Changing a nanobody's loops against PqqD

An arginine sits on a strand at one edge of this binding site, offering both a positive charge and a backbone to pair with. Beside it lie two helices and a loop. The target is coenzyme PQQ synthesis protein D (PqqD) from Intrasporangiaceae, and the binder is a nanobody. Every structure and binding outcome here is a computer prediction, not a measurement.

Target sequence: MKVQRWEATDELLRDGEAAILIRGNVVRLTELSTVIYLLTDRAIDVRDLADQLESRFGVPTDDSTLRKTNDAVAELIRYGILRRA

Starting nanobody: QVQLVESGGGLVQPGGSLRLSCAASGFSSWISFLAWFRQAPGKEREGVSWLSTSSGSTTYVDSVKDRFTISRHNANNTVYLQMNMLKPEDTAIYYCAAFWSVVDTFSEDDVDYWGQGTQVTVSS

The predicted pose of the binder on its target:
């Protein structure tokens, strides 16, 4: 599966965490999801995304990197930050 | 495997102070927040304070603002709750909690890991 971020109306990066203005809403991202946002400026396969997240954040506790990355992507799609590409 | 172990609870007089500790182990960098919750007798568990693991920013519920301070020792993943000017209303079991989130918002429903709790009793 490939994913890509939506074009935001505005972005503010502060202390490694982004605030995204998209469709009239401000969404504050955590550090991990800010990295996801930065890596999804073009479409990326979720497996490749998981590899990059593992390189930066290590393996998630009690879960696989791929499964946790899929969970993060699903939530970010629900918030309107990412889309399937 | 994740473990959260609270300590430092006890009996204290009104106006007194206690410092709670939570030793956290088995975590990866995927955890976004560390928090303290409490549950008073006959009441629902409520959030008290939480700390972002990336920015270090801290948040407090209004009832404990200016009396409680959350802090963290990064080297050993220990989180503290310094409780000053304690009131009988602060009597509760205090729980350490850890959770992951994609957004910087707080919800009890998002908690992934709970400690076993430590009793704090404020009584004259």
């Amino acid at each position: 599966m490939k994913v890509q971020r939506w074009e935001a109306t505005d972005e503010l990066l502060r202390d490694g965490e982004a605030a995204i203005l998209i469709r009239g809403n401000v969404v504050r991202l955590t550090e991990l999801s800010t990295v996801i946002y930065l890596l999804t400026d073009r479409a990326i396969d979720v497996r490749d995304l998981a590899d990059q997240l593992e390189s930066r954040f290590g393996v998630p506790t009690d879960d696989s990197t791929l499964r946790k990355t899929n969970d993060a992507v699903a939530e970010l799609i629900r918030y309107g930050i990412l889309r399937r590409a | 495997q994740v473990q959260l172990v609270e300590s430092g609870g006890g009996l204290v007089q009104p106006g007194g102070s206690l410092r709670l500790s939570c030793a956290a182990s088995g975590f990866s960098s995927w955890i976004s927040f560390l928090a303290w919750f409490r549950q008073a007798p006959g009441k629902e568990r409520e959030g008290v304070s939480w700390l972002s693991t990336s920015s270090g920013s801290t948040t407090y519920v209004d009832s404990v603002k200016d009396r409680f301070t959350i802090s963290r020792h990064n080297a050993n993943n220990t989180v503290y709750l310094q409780m000053n000017m304690l009131k009988p209303e602060d009597t509760a079991i205090y729980y350490c909690a850890a959770f992951w989130s994609v957004v910087d918002t707080f919800s009890e429903d998002d908690v992934d890991y709970w400690g076993q709790g430590t009793q704090v009793t404020v009584s004259s």

Numbering runs sequentially along each chain, with no antibody scheme. At the start, the binder's CDR1 loop lies along target residues F57 to T61, CDR2 meets target E17 and E31, and CDR3 stretches from the helices to that arginine, R28. Every change is in the binder, and each mutant is compared with the reference, the best design so far.

Does the S29N+S52K mutant gain or lose affinity? Prediction: it gains, and becomes the reference. In CDR1, N29 rests on target F57 just as serine did. In CDR2, S52 only grazes target E17, whereas the longer, positive lysine forms a salt bridge with it. That is a plausible cause, though neither change is tested alone.

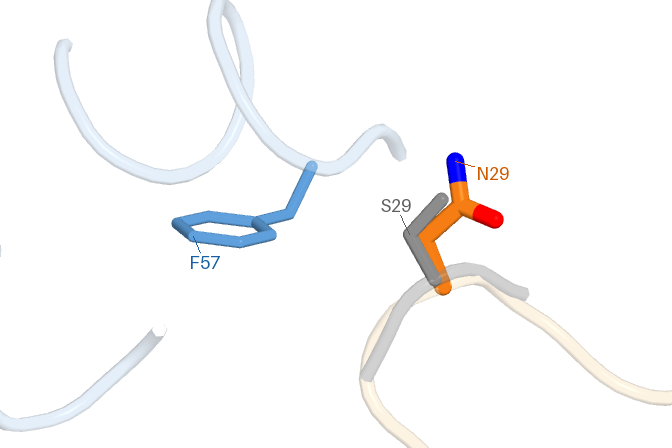
S29N beside target F57, with the old side chain gray, the new one orange and target residues blue. Dashes in these pictures mark polar contacts in a single prediction; the text counts only contacts that most of the models share.

Weaker or stronger: the binder with F27L? Prediction: stronger, so L27 joins the reference. Both phenylalanine and leucine merely brush target T61 from CDR1, and the contacts do not explain the gain.

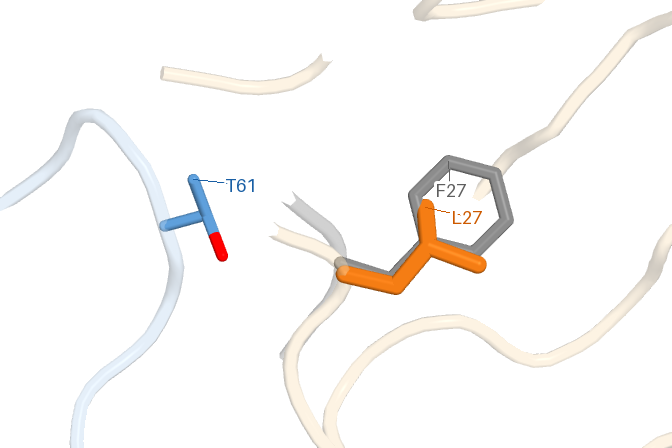
F27L with target T61.

Would L27K+D104P strengthen the grip? Prediction: no, it weakens it sharply, and the model cannot place the binder reliably. In the reference, D104 of CDR3 pairs its backbone with target R28. Proline lacks an amide hydrogen and could disrupt that pairing, but the new charge at 27 may also matter.

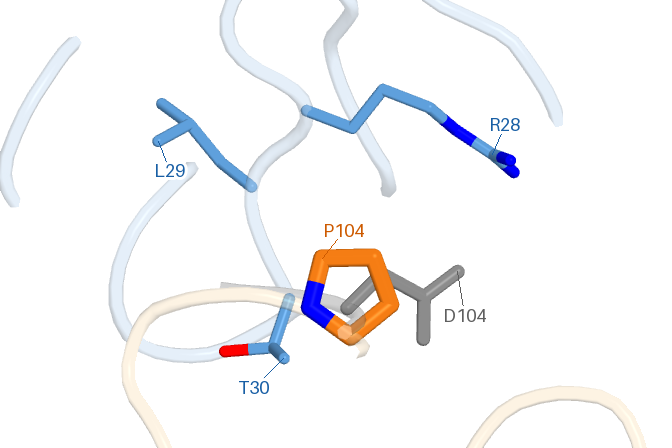
D104P with target R28, L29 and T30.

Does Y113D gain or lose affinity? Prediction: neither, and the reference stays. This tyrosine at the end of CDR3 skims target T61 and D62, while aspartate makes no lasting contact. The ring appears dispensable.

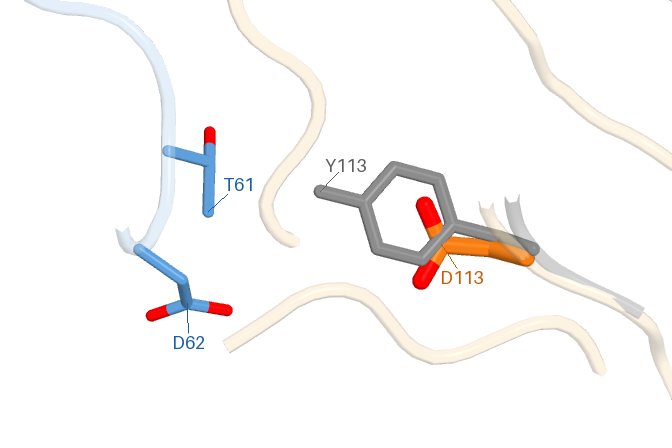
Y113D with target T61 and D62.

Weaker or stronger with V102Y? Prediction: much weaker. V102 in CDR3 nestles among target S33, A72, E75, L76 and Y79. Tyrosine keeps the backbone hydrogen bonds but lies against target D71, A72 and E75, giving up the side-chain fit with S33, L76 and Y79. The ring is probably too large for the pocket.

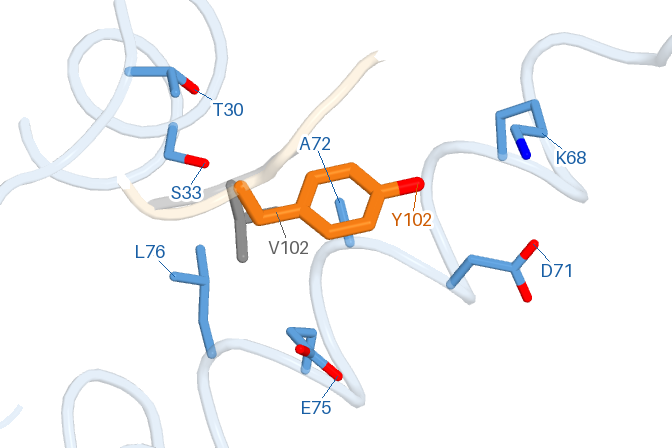
V102Y among target T30, S33, K68, D71, A72, E75 and L76.

Would L27N+Y113E tighten binding? Prediction: no, it loosens it greatly. N27 gains hydrogen bonds to target F57, V59 and T61, but binder G26 and S28 lose their backbone bonds to T61. E113 also puts a negative charge near target D62. Either a rearranged CDR1 or repulsion could be responsible.

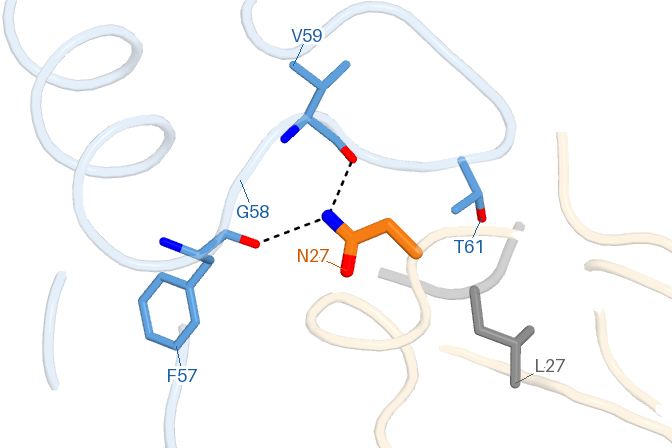
L27N with target F57, G58, V59 and T61, the old binder overlaid on the new pose.

Does affinity rise or fall with W100F+S101G? Prediction: it falls. In CDR3, W100 covers target K68, D71 and A72, while the smaller phenylalanine reaches only K68. G101 keeps serine's backbone bond to target T30. Lost coverage may be the cause, or glycine may make the loop floppier.

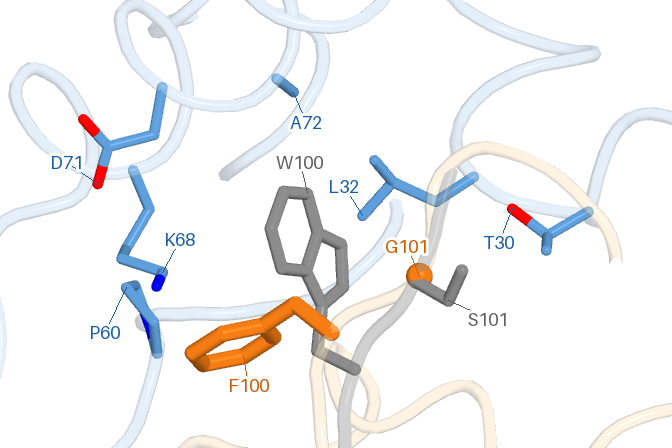
W100F+S101G with target T30, L32, P60, K68, D71 and A72.

Weaker or stronger with D104W? Prediction: weaker. Tryptophan keeps the backbone pairing and packing with target R28, and replaces an awkward like-charge approach to target E17 with a hydrogen bond. That looks attractive, but a negative charge beside the arginine may be worth more.

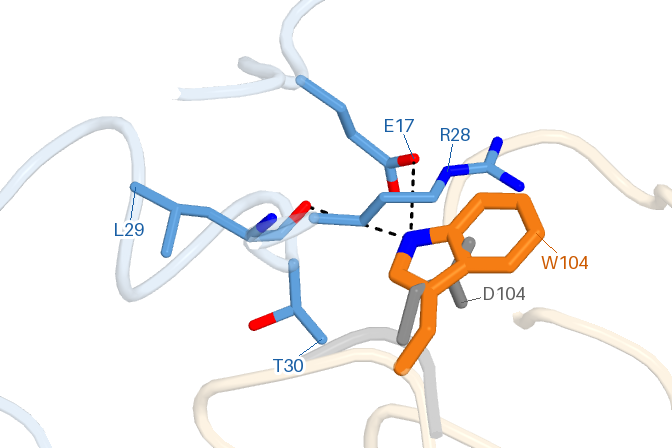
D104W with target E17, R28, L29 and T30.

Would G26P+V102I improve the hold? Prediction: no, it weakens it. Proline removes the backbone bond from binder G26 to target T61, while I102 keeps all of valine's contacts. The lost bond is the visible suspect, though isoleucine could also crowd the pocket.

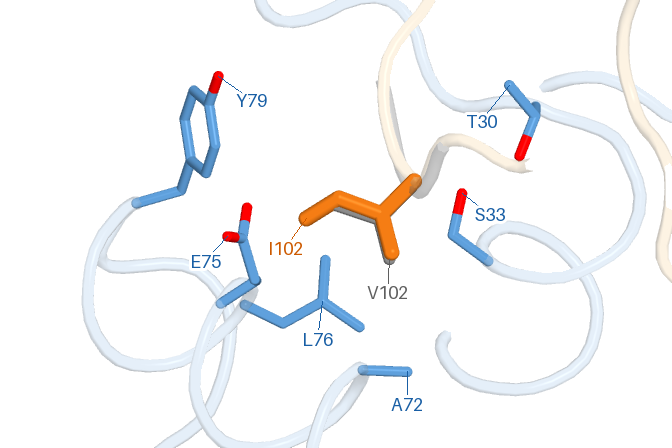
V102I among target T30, S33, A72, E75, L76 and Y79.

Does F33M gain or lose affinity? Prediction: it is about unchanged, so the reference keeps F33. This CDR1 ring only grazes target T30, and methionine has no consistent contact, so there seems little to lose.

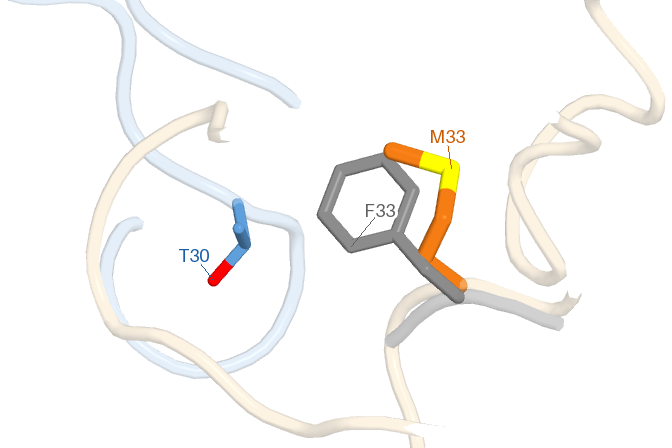
F33M with target T30.

Weaker or stronger with V103N? Prediction: weaker. V103 in CDR3 leans on the ring of target Y79. Polar asparagine makes only glancing contacts there and with target R28, L29 and T30, and neighbouring binder V102 loses some packing. This spot seems to prefer a hydrophobic side chain.

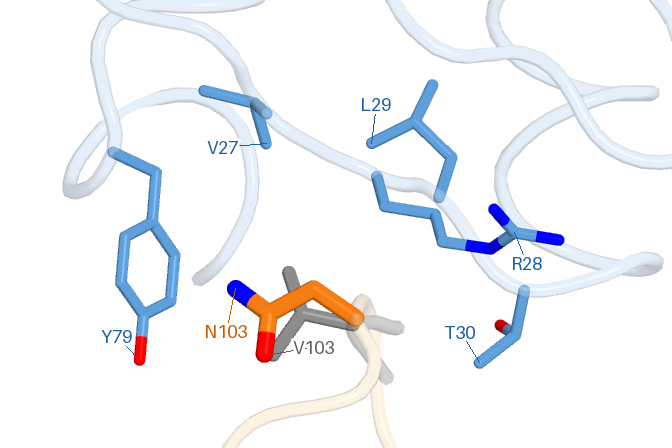
V103N with target V27, R28, L29, T30 and Y79.

Would F99Y+T105I strengthen the grip? Prediction: yes, and both CDR3 changes enter the reference. Neither residue at 99 holds a contact with the target, and I105 only brushes target Y79, which threonine did not steadily reach. Nearby, binder V103 now also meets target V27, and binder D104 forms a salt bridge with target R28, although binder K52 comes near that same positive charge. The pair may help indirectly by settling the loop.

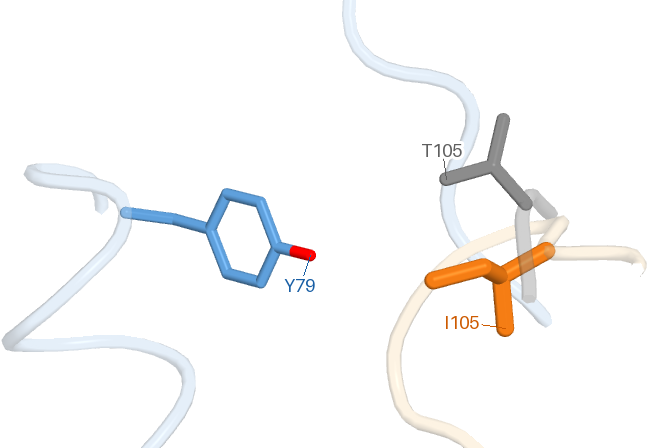
T105I with target Y79.

Does V103Q gain or lose affinity? Prediction: it loses. Glutamine touches target V27 and Y79 as valine does, so contact alone is not enough. As with asparagine, a polar amide probably suits this greasy patch poorly.

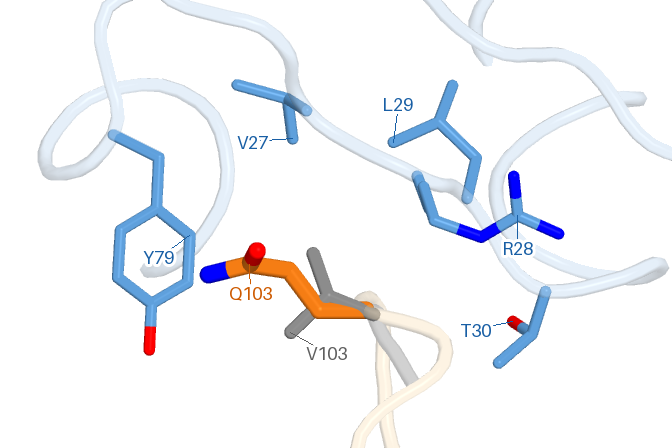
V103Q with target V27, R28, L29, T30 and Y79.

Weaker or stronger with F33M+S101I? Prediction: far weaker. M33 again loses the faint touch on target T30, while I101 keeps the backbone bond to it. F33M alone made little difference in an earlier reference, so suspicion falls on isoleucine, whose branched side chain may strain CDR3.

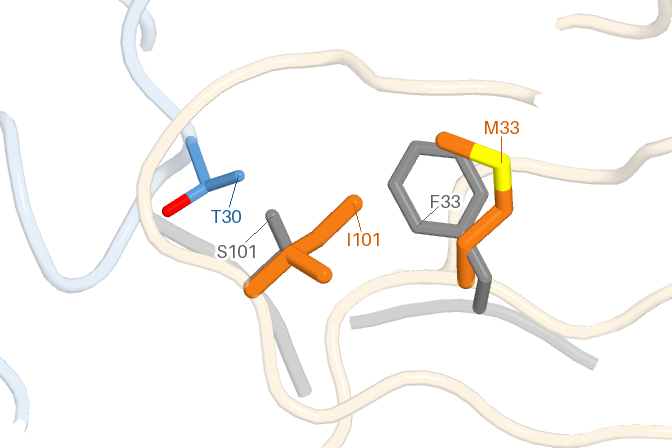
F33M+S101I with target T30.

Would L27K+N29P tighten binding? Prediction: no, it weakens it severely. K27 still grazes target T61 and P29 still rests on target F57, but their neighbours suffer. Binder G26 loses its bond to T61, S28 leaves target P60, and W30 leaves F57. Either change could be distorting CDR1.

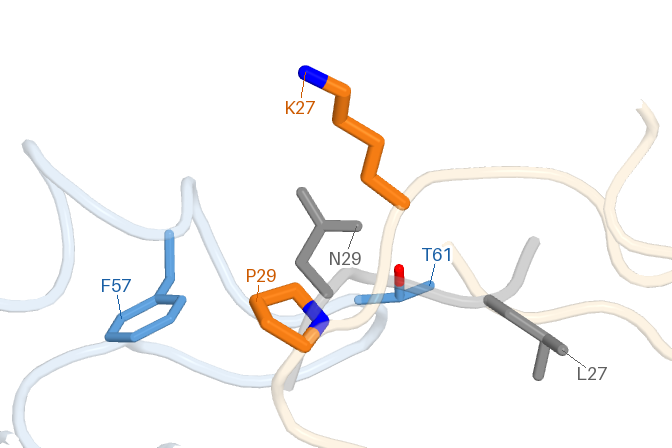
L27K+N29P with target F57 and T61.

Does affinity rise or fall with D104N+Y113Q? Prediction: it falls steeply. N104 keeps the backbone pairing with target R28 and adds hydrogen bonds to target E17 and L29, but loses the salt bridge and packing with R28. Q113 drifts from target T61 and D62. Since Y113D was tolerated, the missing charge at 104 is the likelier cause.

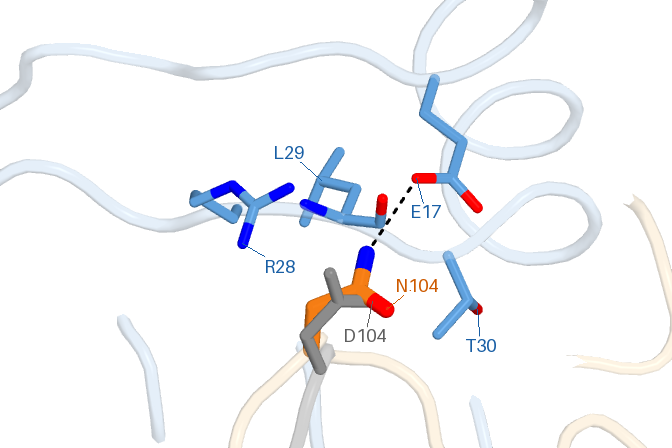
D104N with target E17, R28, L29 and T30.

Weaker or stronger with L27F+D104L? Prediction: much weaker. L104 sits against target R28 and T30 but cannot form the salt bridge. F27 still only skims target T61, and it undoes an earlier gain, so both changes probably contribute.

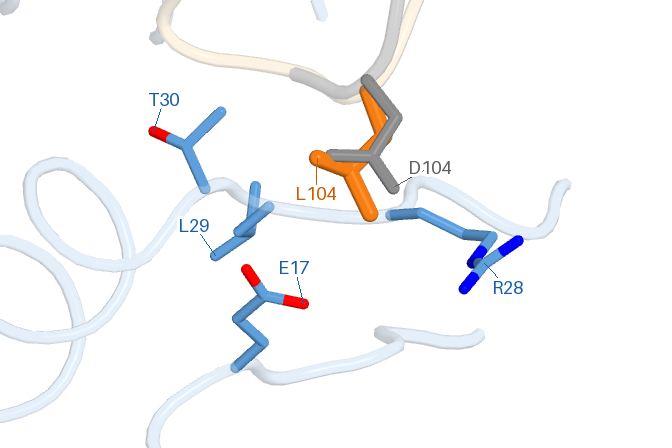
D104L with target E17, R28, L29 and T30.

Would S28G strengthen the hold? Prediction: no, binding stays roughly level and the reference is kept. Glycine gives up serine's packing on target P60 and its backbone bond to target T61. Binder L27 picks up a backbone bond to T61, which may compensate.

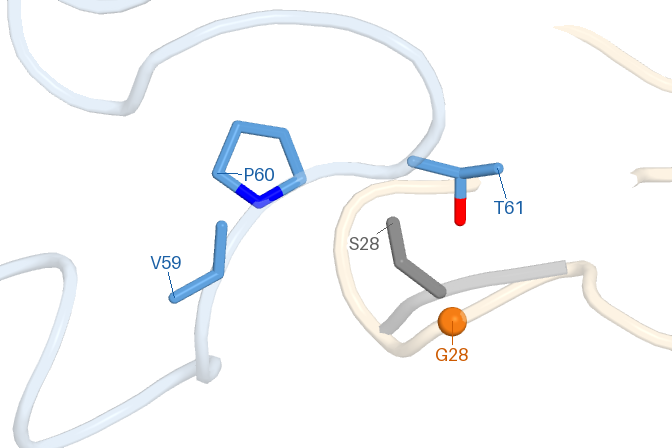
S28G with target V59, P60 and T61.

The best design carries F27L+S29N+S52K+F99Y+T105I. It is predicted to bind far better than the starting nanobody, with a confidently modelled interface.

Final nanobody: QVQLVESGGGLVQPGGSLRLSCAASGLSNWISFLAWFRQAPGKEREGVSWLKTSSGSTTYVDSVKDRFTISRHNANNTVYLQMNMLKPEDTAIYYCAAYWSVVDIFSEDDVDYWGQGTQVTVSS

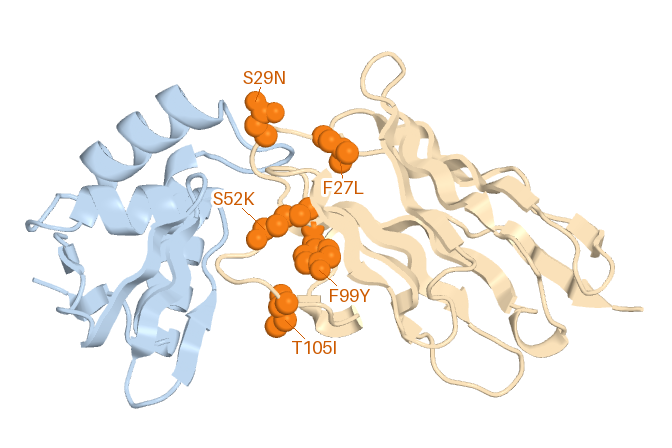
The final complex, with the target pale blue, the binder pale orange and the changed side chains as orange spheres.

So what does PqqD want from a binder? The predictions favor a CDR3 with tryptophan at 100 spread over target K68, D71 and A72, serine at 101 bonded through its backbone to T30, a compact valine at 102 in the helical pocket, and a hydrophobic residue at 103 against V27 and Y79. They favor opposite charges at the strands: aspartate at 104 for target R28 and, less certainly, lysine at 52 for target E17. In CDR1, they favor leucine over phenylalanine at 27 and a shape that keeps backbone bonds to target T61. Binder W30, never varied, lies among target L32, L53, F57 and P60 and looks like an anchor. Tyrosine at 99 and isoleucine at 105 are favored as a pair, while 28, 33 and 113 each tolerate a substitution.

The predictions argue against a large ring at 102, polar amides at 103 and removing the charge at 104. Bulk at 101 and prolines in the contact loops also look risky, though both appear only alongside other changes.